The target was a DUF4926 domain-containing protein from Chloroflexales, possibly a single domain of it.

Target sequence: MNVEDMLPKYRHGDRVRIDPSVETLPALPSYQGVIIEAIPSHAEQRMGYNLQIDGDIRQARRWFFYEDQLTLVSS

Starting antibody Fv, numbered sequentially along each chain: VH: QVQLQESGPGLVAPSQSLSITCTVSGFSLTDKAVNWVRQPPGKGLEWLGMITRDGNTSYNSALKSRLSISKDNSKSQVFLKMNSLHTDDTARYYCARNHNLYMDYWGQGTTLTVSS VL: DIVLTQSPASLSASVGETVTITCRASGNIIRILAWYQQKQGKSPQLLVYYADQLADGVPSRFSGSGSGTQYSLKINSLQPDDFGSYYCQHDYNLPLTFGGGTKLEIK

This is the structural model for those sequences.
Amino acid sequence: MNVEDMLPKYRHGDRVRIDPSVETLPALPSYQGVIIEAIPSHAEQRMGYNLQIDGDIRQARRWFFYEDQLTLVSS
Amino acid sequence: QVQLQESGPGLVAPSQSLSITCTVSGFSLTDKAVNWVRQPPGKGLEWLGMITRDGNTSYNSALKSRLSISKDNSKSQVFLKMNSLHTDDTARYYCARNHNLYMDYWGQGTTLTVSS
Amino acid sequence: DIVLTQSPASLSASVGETVTITCRASGNIIRILAWYQQKQGKSPQLLVYYADQLADGVPSRFSGSGSGTQYSLKINSLQPDDFGSYYCQHDYNLPLTFGGGTKLEIK
């Protein structure tokens, strides 16, 4: 399956929760955030996303997660 | 603590095959991909390939015909095989954990010398 | 394949100086770029991810920037521990590639 055939499950502005088993460096300030953009992963052959994470004082910071690491909270 | 440790043969003759094992701890191979990277003496880093969480592999296009990456999730081991060795394959070989879009933990590397 | 061209290939600087290393990509990598530091005889270590995000434990005198095809790593107020080699790397598409490296030497 080509990356261009992948359809994103989430779109800009969706609120999502990160799977609590996911580890990050640095540690997440929160396990909830907002979808900023979808970025397909060619290596994993699945959709990924840059998020803005709740409580992150660095407003420009983006955190990347794969689609299977996220669940929808609200649109 | 996340750790990766490479082990390999050290010295191998040209035309023979290399087999290097990366043993990981502190994370599961079902949760993170692992990359193989090499560095010839005094030179830069060269990506060799990776194995994803699901076991899919991808390789450096110039080396693809000679490389094979596999893993055993239950043993926390990733394997690199390279056939038809040349003296130019002399390098330090690293495994590195892929966290999303970057390599956050690296092993200490193991040196392979290819010499007749 | 995306080619990453680092500049300069080597550089001498004194403790306390500020240096900038650049990484040019042959195509848009949409900020999916990491920087690694490799001290003499050691393994590489992640410094920066997603172009401008500091990895945990990295001093704030390091900063990354850039977008599209042009990226930079800046090191303010060099310390003795900062000398070594620096590599950029992208994960935009396959294959993953590294820049050629920049060797930072003490003057």

Every structure and binding outcome here was computed, and none was measured.

Light L94E gave a predicted loss in binding against the starting design, the current lead. The leucine, in CDR-L3, had rested against target H42 and A43, while the mutant could not be placed on the target with confidence. A carboxylate is costly to strip of water and probably made a poor substitute for that nonpolar contact.

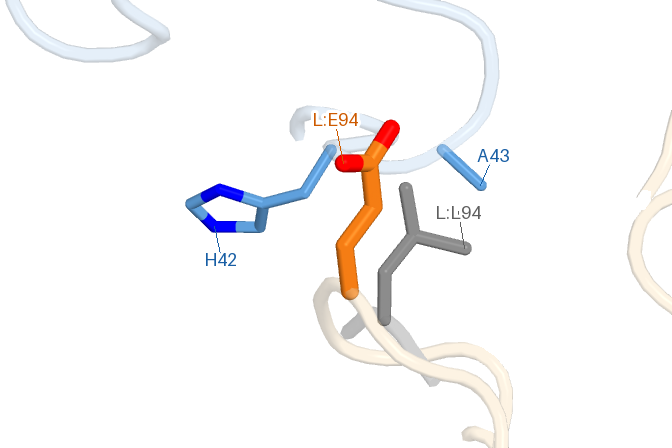
Light L94E near target H42 and A43, with the old side chain in gray, the new one in orange and target residues in blue. Throughout, dashed lines are the polar contacts of just the one model drawn; the text follows the consensus of the predictions, so the two can differ.

Light L94R was also a predicted loss. Arginine brought the opposite charge to the position facing target H42 and A43, and again no reliable complex emerged. Since both charges fared badly, the likely problem was putting a long, charged side chain where a compact hydrophobic one had been.

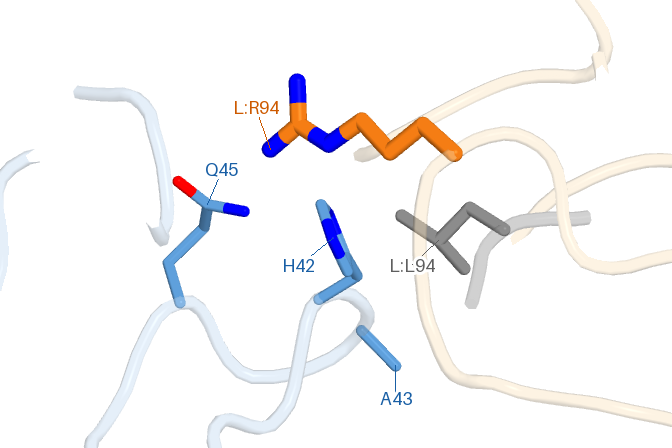
Light L94R with target H42, A43 and Q45.

Heavy R53A + light Y49L led to a predicted loss. Heavy R53, in CDR-H2, had formed salt bridges with target E44 and D68, despite lying near the like charge of target R46. Light Y49, a framework residue, had only grazed target R61 and R62. The mutant's pose was uncertain. Removing the salt bridges seemed the likelier cause, but neither substitution was tested alone.

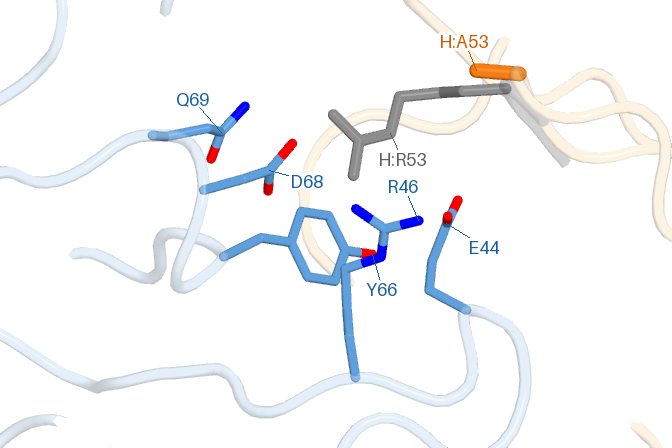
Heavy R53A, laid onto the earlier design's pose, with target E44, R46, Y66, D68 and Q69.

Heavy L101W came out as a predicted loss. This CDR-H3 leucine had packed against target F64, and with tryptophan there was no dependable binding mode. The large, rigid indole may not have fitted the space beside that ring.

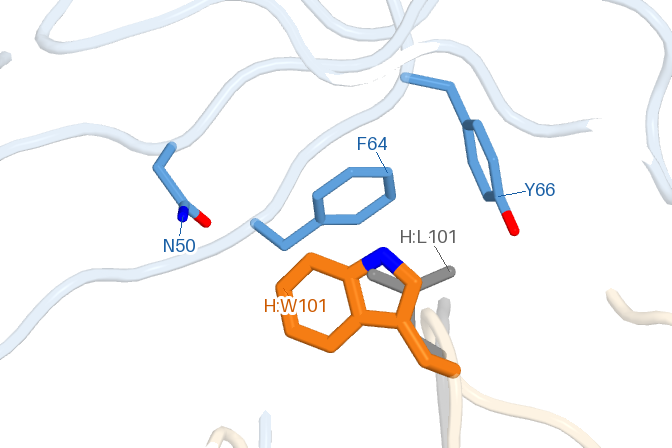
Heavy L101W, laid onto the earlier design's pose, with target N50, F64 and Y66.

Light Y92W + light L94I left predicted binding about the same. In CDR-L3, light W92 kept the hydrogen bond from its backbone to target H42 and added packing against target P40 and H42. Light I94 still touched target A43 but no longer H42. The rearranged contacts brought no net advantage, and the current lead stayed.

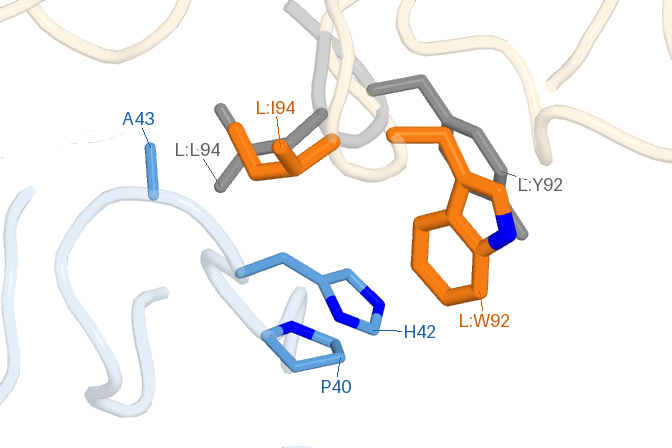
Light Y92W + light L94I with target P40, H42 and A43.

For heavy D54P + heavy D104E, the prediction was a loss. Heavy D54, in CDR-H2, had made a salt bridge with target R46, whereas heavy D104, in CDR-H3, had no stable target contact. The mutant did not settle into a trustworthy pose. Proline removed the charge and could have strained the loop, though a contribution from heavy D104E could not be excluded.

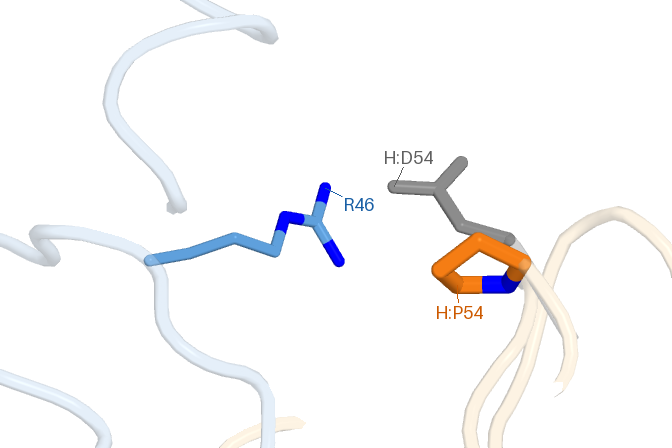
Heavy D54P with target R46.

Heavy L101T produced a predicted loss. The leucine's packing on target F64 gave way to a complex that could not be modelled reliably. Threonine is shorter and more polar, so it may have covered the ring poorly. Taken with the tryptophan result, this suggested a need for a medium-sized hydrophobic side chain.

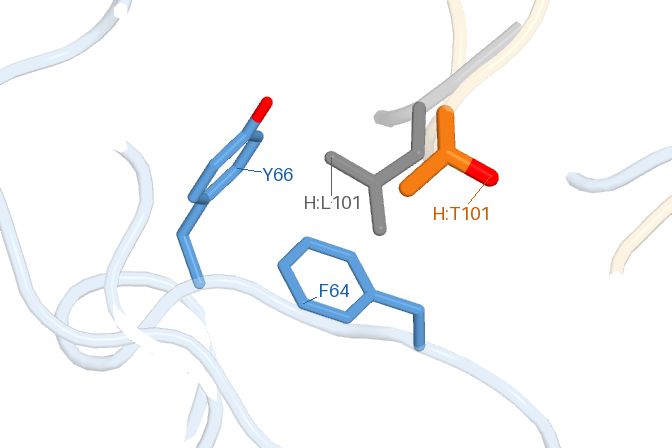
Heavy L101T, laid onto the earlier design's pose, with target F64 and Y66.

Light L94I on its own made no appreciable difference to predicted binding. Isoleucine lay against target H42 and A43 just as leucine had. The position apparently tolerated different branching when size and nonpolar character were preserved.

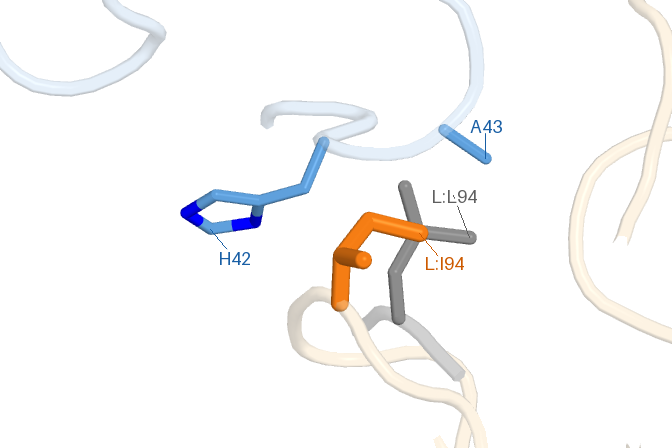
Light L94I with target H42 and A43.

Heavy Y105N was neutral in the prediction. The CDR-H3 tyrosine had only brushed target L25, and asparagine made no lasting contact. The ring therefore seemed to contribute little to the interface.

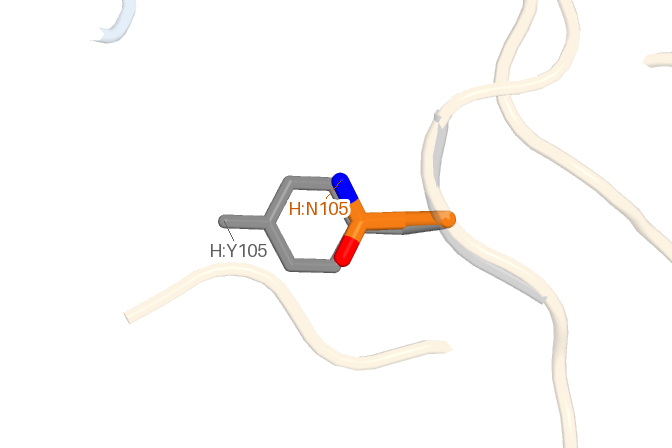
Heavy Y105N, with the old binder laid onto the new pose and no target residue close enough to be drawn.

With light Y92W alone, predicted binding was essentially unchanged. The backbone hydrogen bond to target H42 persisted, and the indole added packing on target P40. That extra contact brought no evident benefit, so the starting design remained the current lead.

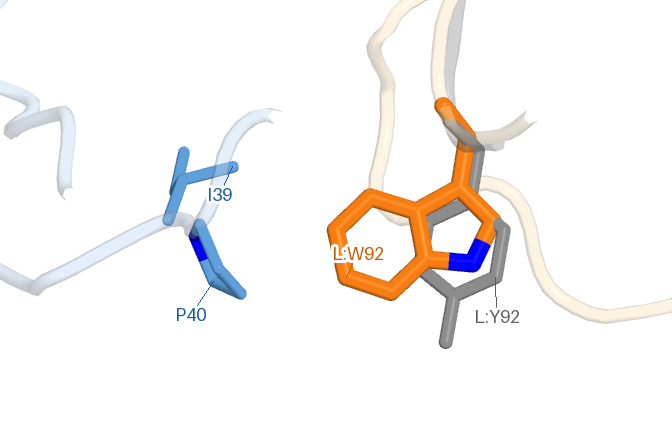
Light Y92W with target I39 and P40.

Heavy D31S + heavy N98H yielded a predicted gain and became the current lead. Heavy position 31, in CDR-H1, had no consistent target contact before or after. In CDR-H3, heavy H98 lightly touched target A43, where asparagine had made no steady contact, and heavy R53 now packed against target R46. Histidine may have filled the space better, or removing a negative charge may have helped near an acidic stretch of the target. The two substitutions were not separated, so neither could take the credit.

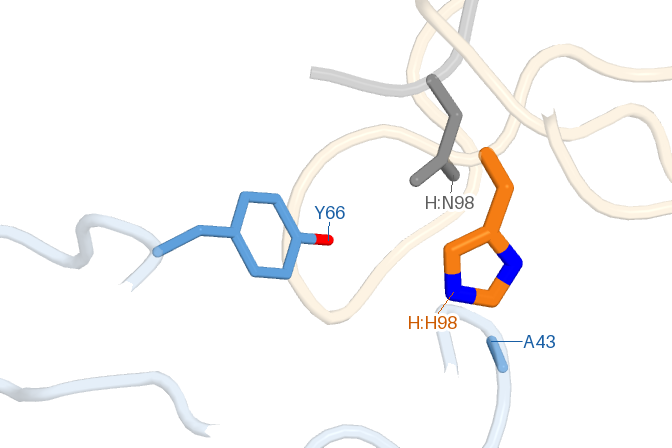
Heavy N98H with target A43 and Y66.

Light Y92G + light L94F registered a predicted loss against the new lead. Light G92 retained the backbone hydrogen bond to target H42, but light F94 only skimmed that histidine, on which leucine had packed. Light N93 lost its packing on target H42, as did heavy R53 on target R46. In exchange, heavy L101 reached target S41 and light D91 hydrogen-bonded to the backbone of target A43. A flexible glycine, an ill-fitting ring or both may have loosened the hold of CDR-L3.

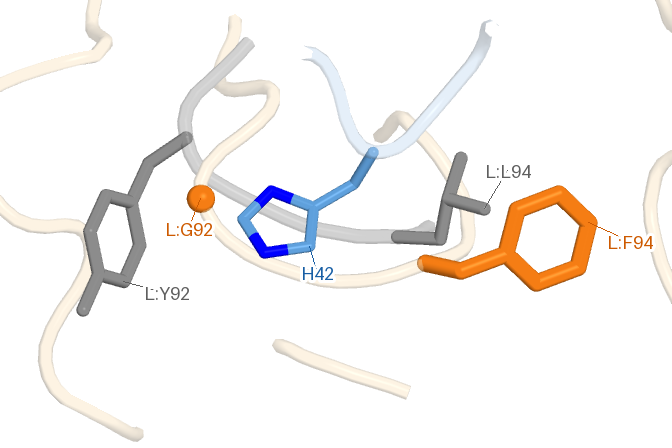
Light Y92G + light L94F with target H42.

Heavy M50I brought a large predicted gain and was carried forward as the current lead. Both methionine and isoleucine at this CDR-H2 position packed on target A43, and the backbone hydrogen bond from light Y92 to target H42 disappeared. The contacts thus did not explain the gain. One possibility was that the stiffer, β-branched isoleucine offered a better-defined surface for the small alanine.

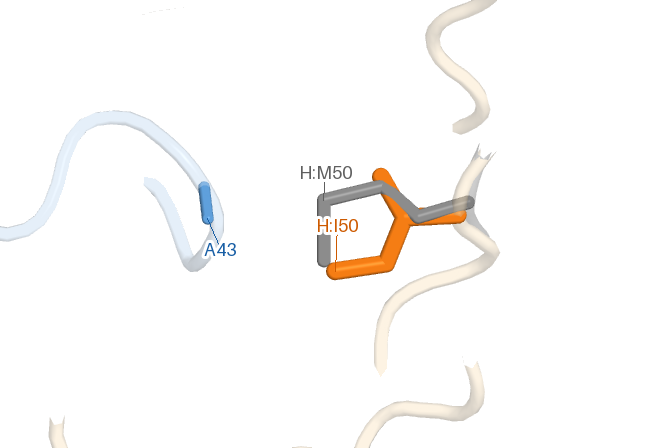
Heavy M50I with target A43.

Heavy L101Y caused a large predicted loss. Leucine had by then been packing on target I39 and F64. Tyrosine kept those contacts, reached target S41 and hydrogen-bonded to the backbone of target I39, while light Y49 gained packing on target F64. The added contacts did not account for the outcome. With tryptophan, threonine and tyrosine all disfavored, leucine's particular size and aliphatic shape appeared to matter.

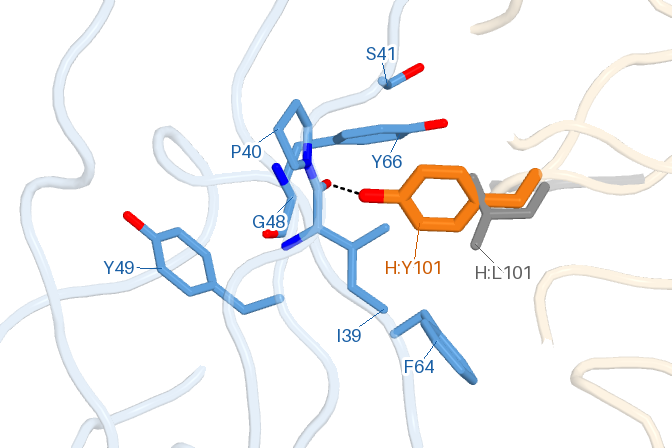
Heavy L101Y with target I39, P40, S41, G48, Y49, F64 and Y66.

Light D56T scored a predicted gain and took over as the current lead. The CDR-L2 aspartate had touched target P26 in the starting design but no longer held any steady contact. Threonine packed against target L25, and its neutral, methyl-bearing side chain plausibly suited that hydrophobic neighbor better than a carboxylate. Heavy A33 and H98 also gained packing on target E44, and heavy N56 on target Q45, suggesting a closer fit elsewhere too.

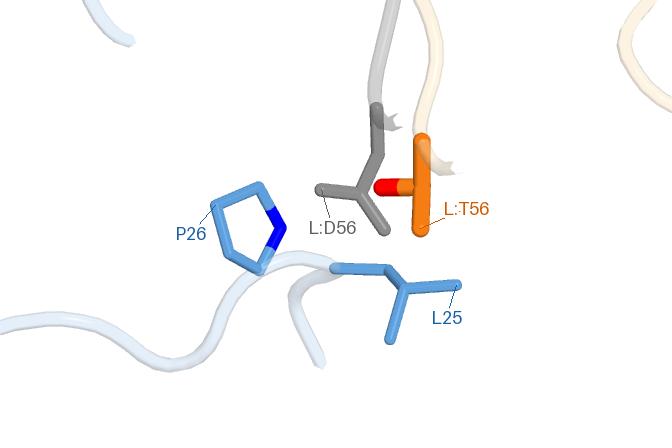
Light D56T with target L25 and P26.

Heavy N100W + light Y92S resulted in a predicted loss. Heavy N100, in CDR-H3, had packed on target F64 and bonded through its backbone to target Y66. Tryptophan kept both interactions, added packing on target I39 and N50, and made hydrogen bonds to target I39, S41 and E44. Light S92 formed a backbone hydrogen bond to target H42, which tyrosine had been merely grazing. Heavy S31, H98 and H99 gained contacts with target R46, A43 and F64, respectively.

However, heavy H98 lost its hydrogen bond to target E44, heavy A33 its packing on the same glutamate, and heavy L101 its packing on target F64. The indole may have displaced more useful interactions than it supplied, although the serine's share was unknown.

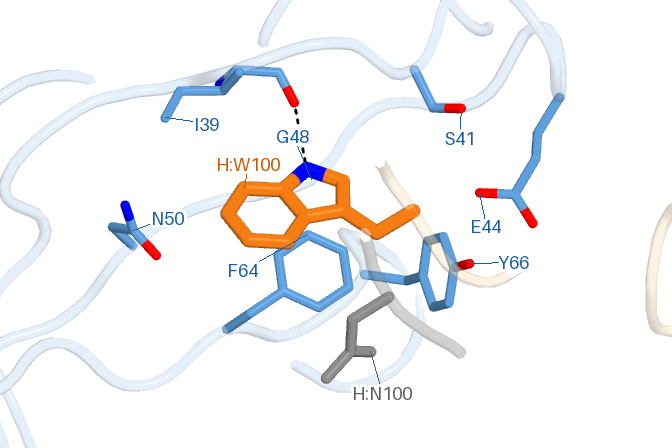
Heavy N100W with target I39, S41, E44, G48, N50, F64 and Y66.

A predicted loss also followed heavy N100K + light N93A. Lysine preserved the packing on target F64 and the backbone hydrogen bond to target Y66, and light A93, like the CDR-L3 asparagine before it, scarcely reached target H42. Yet heavy A33 again lost its packing on target E44, and heavy H98 its hydrogen bond. Both mutants with a larger residue at heavy position 100 had disturbed these contacts, hinting at a size limit, though each carried a second substitution.

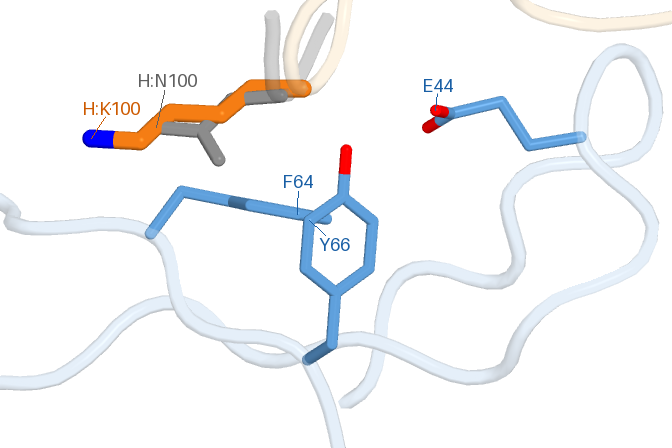
Heavy N100K with target E44, F64 and Y66.

The best design overall was heavy D31S + heavy M50I + heavy N98H + light D56T. It showed a large predicted gain over the start and had a confidently modelled interface.

Final sequence: VH: QVQLQESGPGLVAPSQSLSITCTVSGFSLTSKAVNWVRQPPGKGLEWLGIITRDGNTSYNSALKSRLSISKDNSKSQVFLKMNSLHTDDTARYYCARHHNLYMDYWGQGTTLTVSS VL: DIVLTQSPASLSASVGETVTITCRASGNIIRILAWYQQKQGKSPQLLVYYADQLATGVPSRFSGSGSGTQYSLKINSLQPDDFGSYYCQHDYNLPLTFGGGTKLEIK

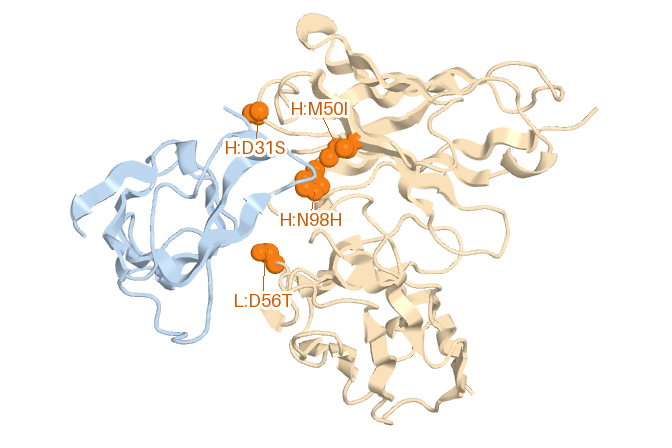
The whole final complex, with the target in pale blue, the binder in pale orange and the side chains that differ from the start as orange spheres.

For this target, the predictions favored compact aliphatic side chains at the nonpolar contacts: isoleucine at heavy 50 against target A43, leucine or isoleucine at light 94 against target H42 and A43, and leucine at heavy 101 against target I39 and F64. At light 56, threonine was preferred to aspartate beside target L25.

Around these, the favored design supplied polar partners. Heavy H98 hydrogen-bonded to target E44, with heavy A33 and T52 packed alongside. Heavy R53 paired with target D68, heavy N56 bonded to target Q45, and a small heavy N100 sat by target F64 and Y66. Light Y50 hydrogen-bonded to target E37 and N50 and joined light I32 on target I39, while light Q53 rested on target R61. Several of these positions were never varied, so their importance was inferred from structure alone.

The predictions argued against charge at light 94 and against aromatic or small polar residues at heavy 101. Less firmly, since the evidence came from paired substitutions, they disfavored removing the charges at heavy 53 and 54, enlarging heavy 100, or combining glycine at light 92 with phenylalanine at light 94. Overall, they favored a well-matched shape and intact contacts around target A43, E44 and F64 over extra contacts from bulkier side chains.